Biochemist: The target is [Ribosomal protein bS18]-alanine N-acetyltransferase from Magnetococcus.

Target sequence: MMHISPLLSHHCEALARLDYHISPRPWTQAMFAEELGAQSVALVAQQDRVLLGFAIARDQYASWHVMTLGVDPQQRRQGYGGQLMRALIQGVAKRGGAELELEVRASNGAAIGLYEQLGFKHLGVRPRYYPLGQHGREDAVLMGLALGADTINQ

Starting minibinder: MSILKIALIIAILMLLKAKNEKQVEAVEEILKELLRYVHKDSKLYRAIRRVLELIKEEREHGEIVGDEYLKRKLRRILEALKREKISEEDVIVR

Predicted complex (target, then binder):
Amino acid sequence: MMHISPLLSHHCEALARLDYHISPRPWTQAMFAEELGAQSVALVAQQDRVLLGFAIARDQYASWHVMTLGVDPQQRRQGYGGQLMRALIQGVAKRGGAELELEVRASNGAAIGLYEQLGFKHLGVRPRYYPLGQHGREDAVLMGLALGADTINQ
Amino acid sequence: MSILKIALIIAILMLLKAKNEKQVEAVEEILKELLRYVHKDSKLYRAIRRVLELIKEEREHGEIVGDEYLKRKLRRILEALKREKISEEDVIVR
Repeated sequence: MMHISPLLSHHCEALARLDYHISPRPWTQAMFAEELGAQSVALVAQQDRVLLGFAIARDQYASWHVMTLGVDPQQRRQGYGGQLMRALIQGVAKRGGAELELEVRASNGAAIGLYEQLGFKHLGVRPRYYPLGQHGREDAVLMGLALGADTINQ
Repeated sequence: MSILKIALIIAILMLLKAKNEKQVEAVEEILKELLRYVHKDSKLYRAIRRVLELIKEEREHGEIVGDEYLKRKLRRILEALKREKISEEDVIVR
């Protein structure tokens, strides 16, 4: 059974190794360690002591922001991304966050679909935000989720 | 409402109306000076720091004058700031 728990300092090296296989711009051990502070909700997904994924949000004063989300490519299509995001949403809501925002590549239809199913709304576009290969750039879609009293009571 | 909260509100409004980088830089200098009068653990300090961080981040992505993302974030900070109760204990007197 997959379990979601707080990210701890001893996870950071293994998370960096995991993210190396997930992201074109992988986080380092130090970057994960920076999110151990009080201004973040940082979560890992594990099964049988194997790290499967992570999700991190940071308090940016007027709203919370999803800093990174990753799932082991060999474990995709098991719903772990959705489970991590639901846990992240609850963690931010319990911290009193009123809103949670994110950016996502415009071409990433699967992630956008997941976020829409979780209740995120489109807020706009950041033109040419992401690098796309050597010479191109791709828009980011901005999405946000209002975290109200109904979120906390769920 | 504290005078420093009012100063931050005015600074944010100036950023929303800025027409060139020189005007943005002038507001940045005001915000850096305001930090000298606010306790590092206060909500007001966090708000000022966030505005400065946003300007820095968006400058790294291109020209910030006319940046609708920056304007959206500034309006959200302004809304949150207006709802905040800023106590005199959060301010370094004089």

Structural biologist: All structures and binding effects here are computed estimates that only experiments could confirm.

Biochemist: What does K73Q/R76I do? In binder helix 4, K73 forms a salt bridge with target E101, and R76 with E99 and E101.

Structural biologist: Predicted binding is essentially unchanged, so the starting design remains the template. Both residues lose their bridges, and I76 rests against target A62, perhaps compensating.

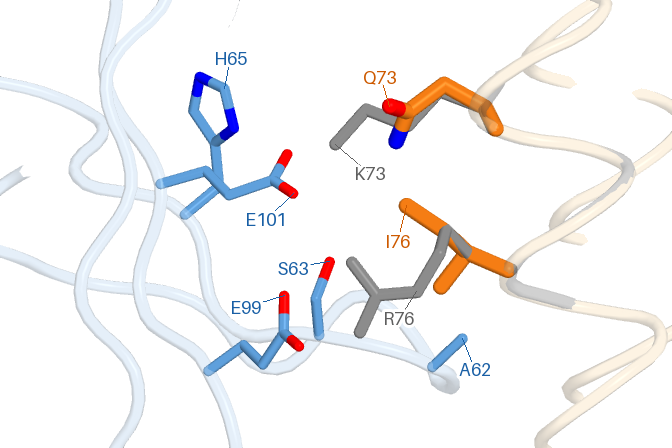
K73Q/R76I near target A62, E99 and E101, with old side chains gray, new ones orange and target residues blue. Only one of the repeated predictions is pictured each time, with dashes for its possible hydrogen bonds; the text follows the consensus of the predictions, so the two can differ.

Biochemist: And H61R/Y69F/R72K? Binder H61, in helix 3, touches target Y129. In helix 4, Y69 hydrogen-bonds to target E103 and contacts R126 and L142, while R72 pairs with E101.

Structural biologist: Predicted binding is reduced. F69 lacks the hydrogen-bonding hydroxyl, K72 disengages, and R61 approaches target R126, probably causing repulsion.

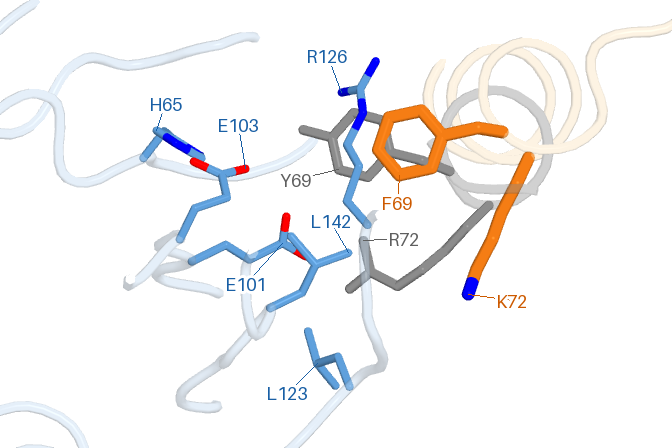
Y69F/R72K near target E101, E103, R126 and L142.

Biochemist: What about A47G/R50K/E58Y in helix 3? A47 and R50 touch target Y61, R50 hydrogen-bonds to target Q60, and E58 pairs with target R126.

Structural biologist: This mutant is predicted to impair binding severely. K50 still bonds to Q60, but packing against target Y61 dwindles, and Y58 meets R126 without a complementary charge. Either loss could matter.

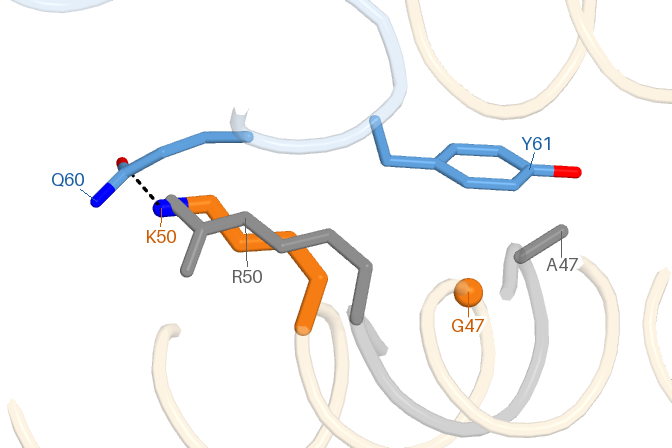
A47G/R50K beside target Q60 and Y61.

Biochemist: Next is H61D/I77V. H61 lies against target Y129, and I77, in helix 4, against target Y61.

Structural biologist: Predicted binding is reduced. V77 keeps its contact, but D61 only grazes target R126 and Y129. A short, charged side chain may cover the tyrosine poorly.

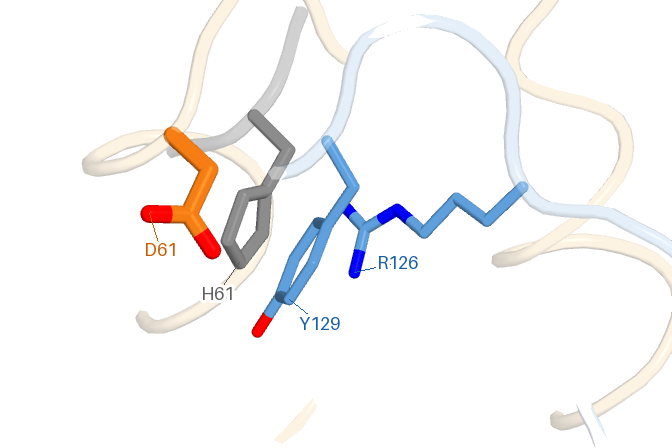
H61D beside target R126 and Y129.

Biochemist: And R50H/L81P? R50 engages target Q60 and Y61, while L81, in helix 4, just brushes that tyrosine.

Structural biologist: Predicted binding is sharply reduced. The binder cannot be placed reliably, so its contacts are unknown. Proline may disrupt the helix, though its effect is not isolated.

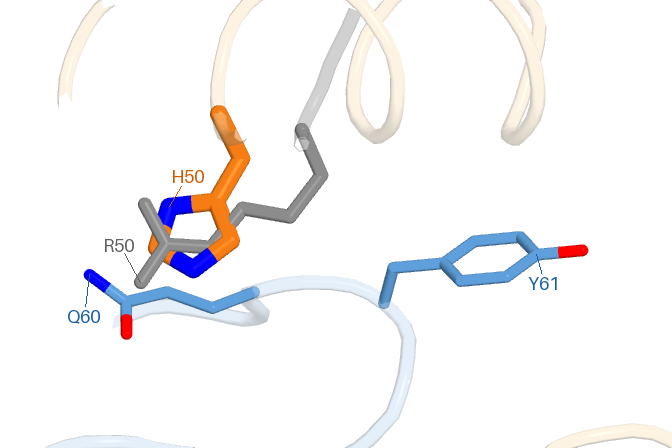
R50H with target Q60 and Y61.

Biochemist: How about L4V/R46I/Y69V? L4, in helix 1, is off the interface. R46, in helix 3, pairs with target D59 and touches Y61, while binder Y69 engages target E103, R126 and L142.

Structural biologist: The combination is predicted to impair binding. I46 contacts target Q39, D59 and Y61, but V69 retains only R126, suggesting valine is too small. Binder K73 also leaves target E101 and nears the like-charged R126.

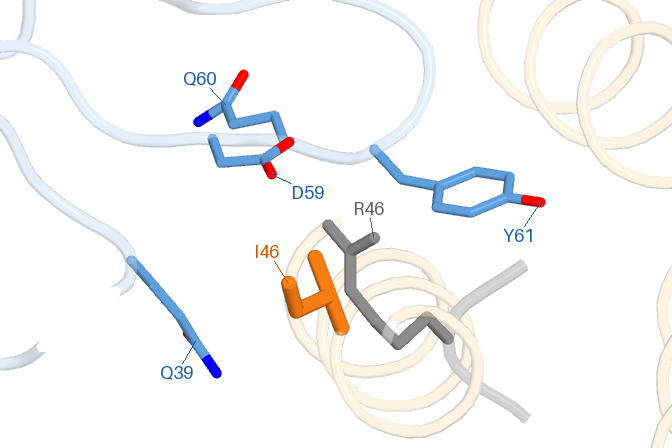
R46I among target Q39, D59, Q60 and Y61.

Biochemist: What of E58N/Y69F/E84K? Binder E58 pairs with target R126, Y69 bonds to target E103, and loop residue E84 skims target Y61.

Structural biologist: Predicted binding is greatly reduced. F69 keeps its packing and K84 stays peripheral, but the salt bridge and hydrogen bond both disappear, plausibly costing more together.

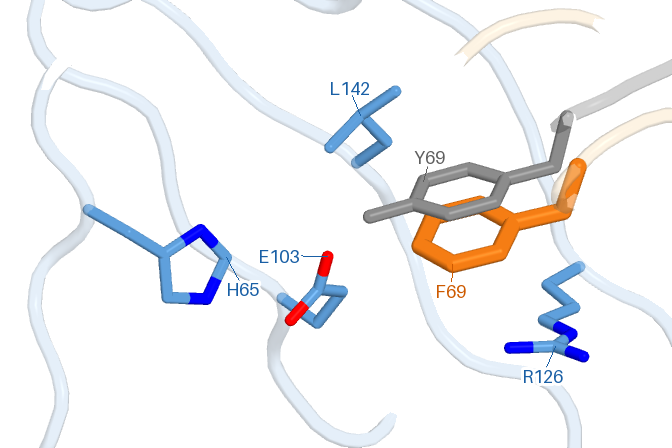
Y69F near target E103, R126 and L142.

Biochemist: And A47V/R50E/R72Q? A47 touches target Y61, R50 bonds to target Q60, and R72 pairs with target E101.

Structural biologist: Predicted binding is reduced, despite new hydrogen bonds to target Y61 from binder A80, L81 and E84. V47 keeps its contact, E50 touches Q60 without bonding, and Q72 disengages. Removing positive charge near an acidic surface may contribute.

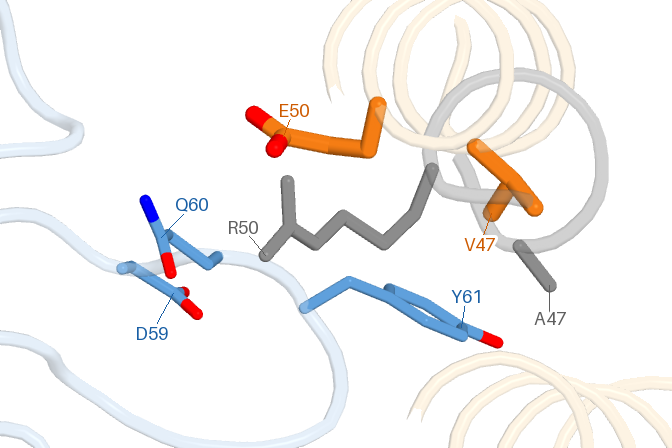
A47V/R50E near target D59, Q60 and Y61.

Biochemist: What happens with H61N/Y69Q? These rings contact target Y129 and the E103, R126 and L142 patch, respectively.

Structural biologist: The pair is predicted to impair binding substantially. N61 loses Y129, Q69 retains packing without the E103 bond, and binder K73 trades target E101 for proximity to R126. Small polar amides seem poor substitutes for these rings.

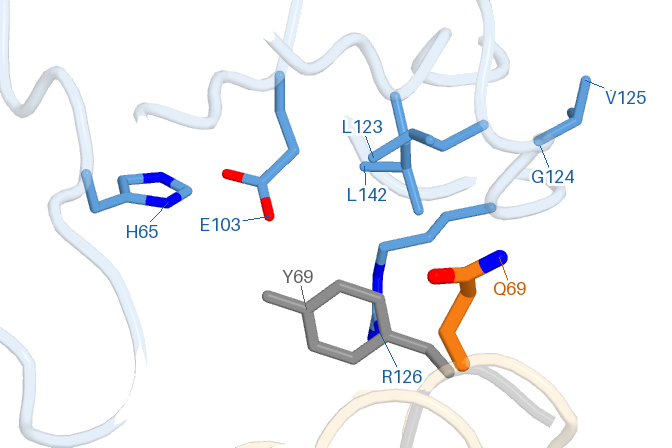
Y69Q near target E103, R126 and L142.

Biochemist: And R46Y/I77M? R46 pairs with target D59, and both residues touch target Y61.

Structural biologist: Predicted binding is reduced. Y46 bonds to the D59 backbone and M77 also reaches target A62, while binder R50 loses its bond to target Q60. These contacts offer no clear explanation.

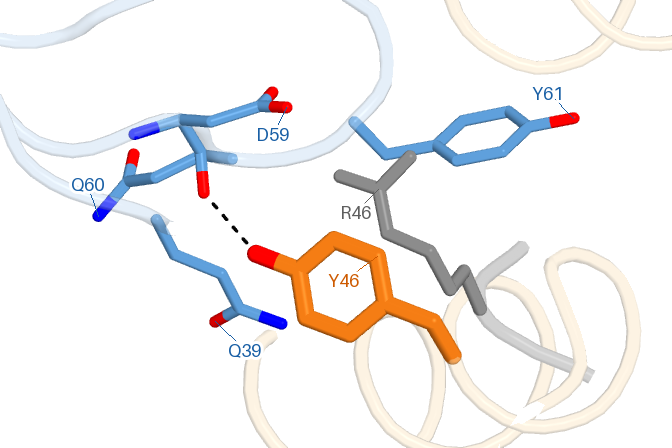
R46Y among target Q39, D59, Q60 and Y61.

Biochemist: Then R46H/A80V/E84L? R46 pairs with target D59, A80 in helix 4 touches target Y61 and A62, and E84 grazes that tyrosine.

Structural biologist: Predicted binding is about the same, so the template stays. H46 bonds to the D59 backbone, V80 keeps both contacts, and L84 remains marginal. The salt bridge at binder position 46 appears replaceable.

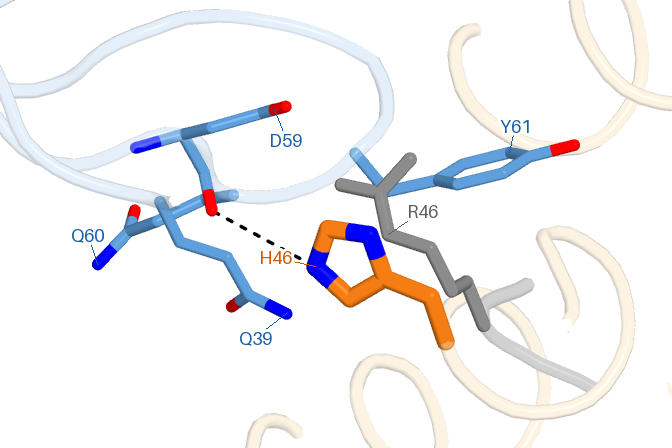
R46H among target Q39, D59, Q60 and Y61.

Biochemist: What about R76K/A80K? R76 bridges target E99 and E101, and A80 sits against target Y61 and A62.

Structural biologist: Predicted binding is improved, and this mutant becomes the template. K76 retains the E99 bridge, while K80 lies along target Y61 and hydrogen-bonds to its backbone. Lysine's hydrocarbon stem and charged tip may suit that spot, though the two mutations share the credit.

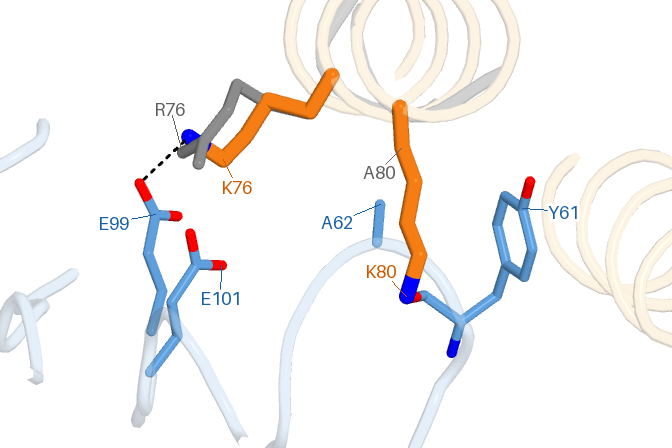
R76K/A80K near target Y61, A62, E99 and E101.

Biochemist: And D41G/R50T/R72Y? Loop residue D41 makes no lasting contact with the target, R50 engages target Q60 and Y61, and R72 pairs with target E101.

Structural biologist: This mutant is predicted to improve binding greatly and becomes the template. Y72 hydrogen-bonds to E101 and rests against target L142, T50 touches Q60, and G41 stays uninvolved. Binder E53 and E57 gain salt bridges to target R58, while binder R46 loses its bridge to D59. Tyrosine may suit the mixed acidic and hydrophobic patch, and threonine may let helix 3 settle closer, but no mutation is isolated.

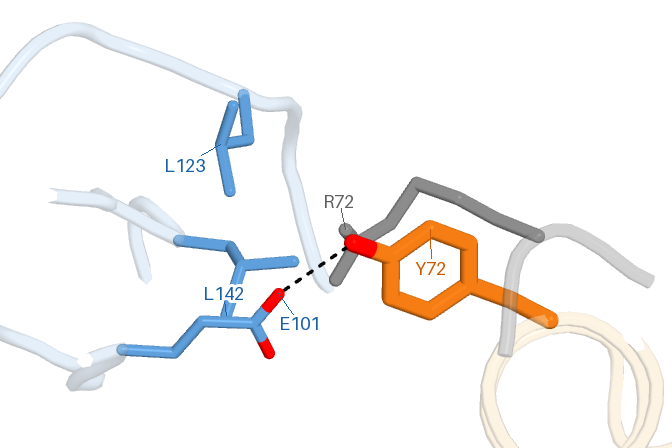
R72Y near target E101, L123 and L142.

Biochemist: How does I6R/R46I/H61L fare? I6, in helix 1, is off the interface. R46 now bonds to the backbone of target D59, and H61 to target Y129.

Structural biologist: Predicted binding is effectively unchanged, and the template stays. R6 remains uninvolved, I46 contacts target Q39, D59 and Y61, and L61 covers Y129, though binder E57 loses its bridge. Packing seems sufficient at positions 46 and 61.

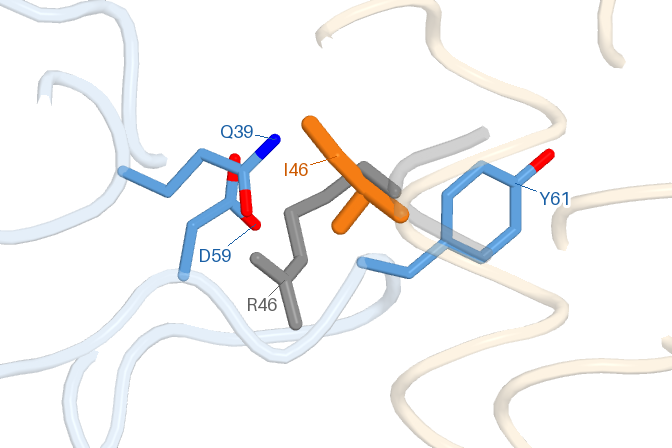
R46I beside target Q39, D59 and Y61.

Biochemist: And E53D/E63H? E53, in helix 3, pairs with target R58, while loop residue E63 has no stable partner on the target.

Structural biologist: Predicted binding is reduced. D53 scarcely reaches R58, probably because aspartate is a methylene shorter. H63 stays uninvolved. Binder Y69 also loses its bond to target E103, although binder R46 regains its bridge to D59.

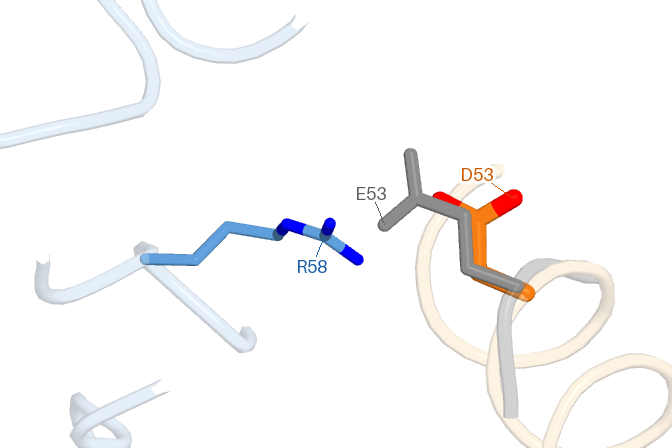
E53D beside target R58.

Biochemist: Which design is best overall?

Structural biologist: The one carrying D41G/R50T/R72Y/R76K/A80K, with a confidently modelled interface and greatly improved predicted binding over the start.

Final sequence: MSILKIALIIAILMLLKAKNEKQVEAVEEILKELLRYVHKGSKLYRAIRTVLELIKEEREHGEIVGDEYLKYKLRKILEKLKREKISEEDVIVR

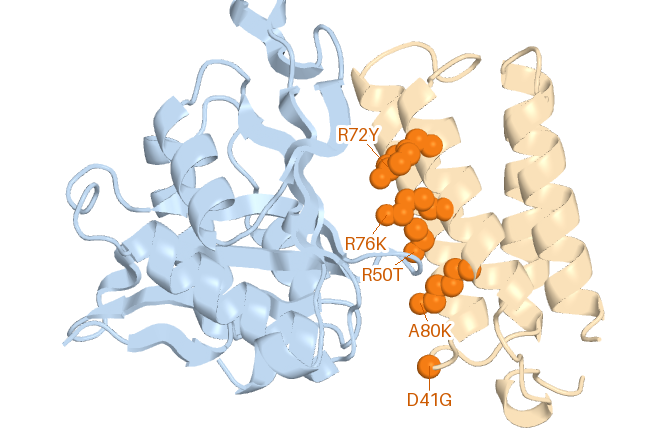
The final complex, with the target pale blue, the binder pale orange and changed side chains as orange spheres.

Biochemist: What does this target want from a binder?

Structural biologist: The predictions favor glutamates at 53, 57 and 58 in helix 3, facing target R58 and R126, with histidine or leucine at 61 against target Y129. Compact threonine at 50 fits beside target Q60, and position 46 tolerates arginine, histidine or isoleucine.

In helix 4, they favor tyrosines at 69 and 72, bonding to target E103 and E101 while covering L142. Lysines at 73 and 76 meet target E101 and E99, though those bridges seem replaceable. Binder A47, I77, K80 and L81 surround target Y61.

Mutants that shorten E53, neutralize E58, replace Y69, put a charge or asparagine at 61, or place proline in helix 4 all have reduced predicted binding. These changes look best avoided, although each comes only alongside other mutations.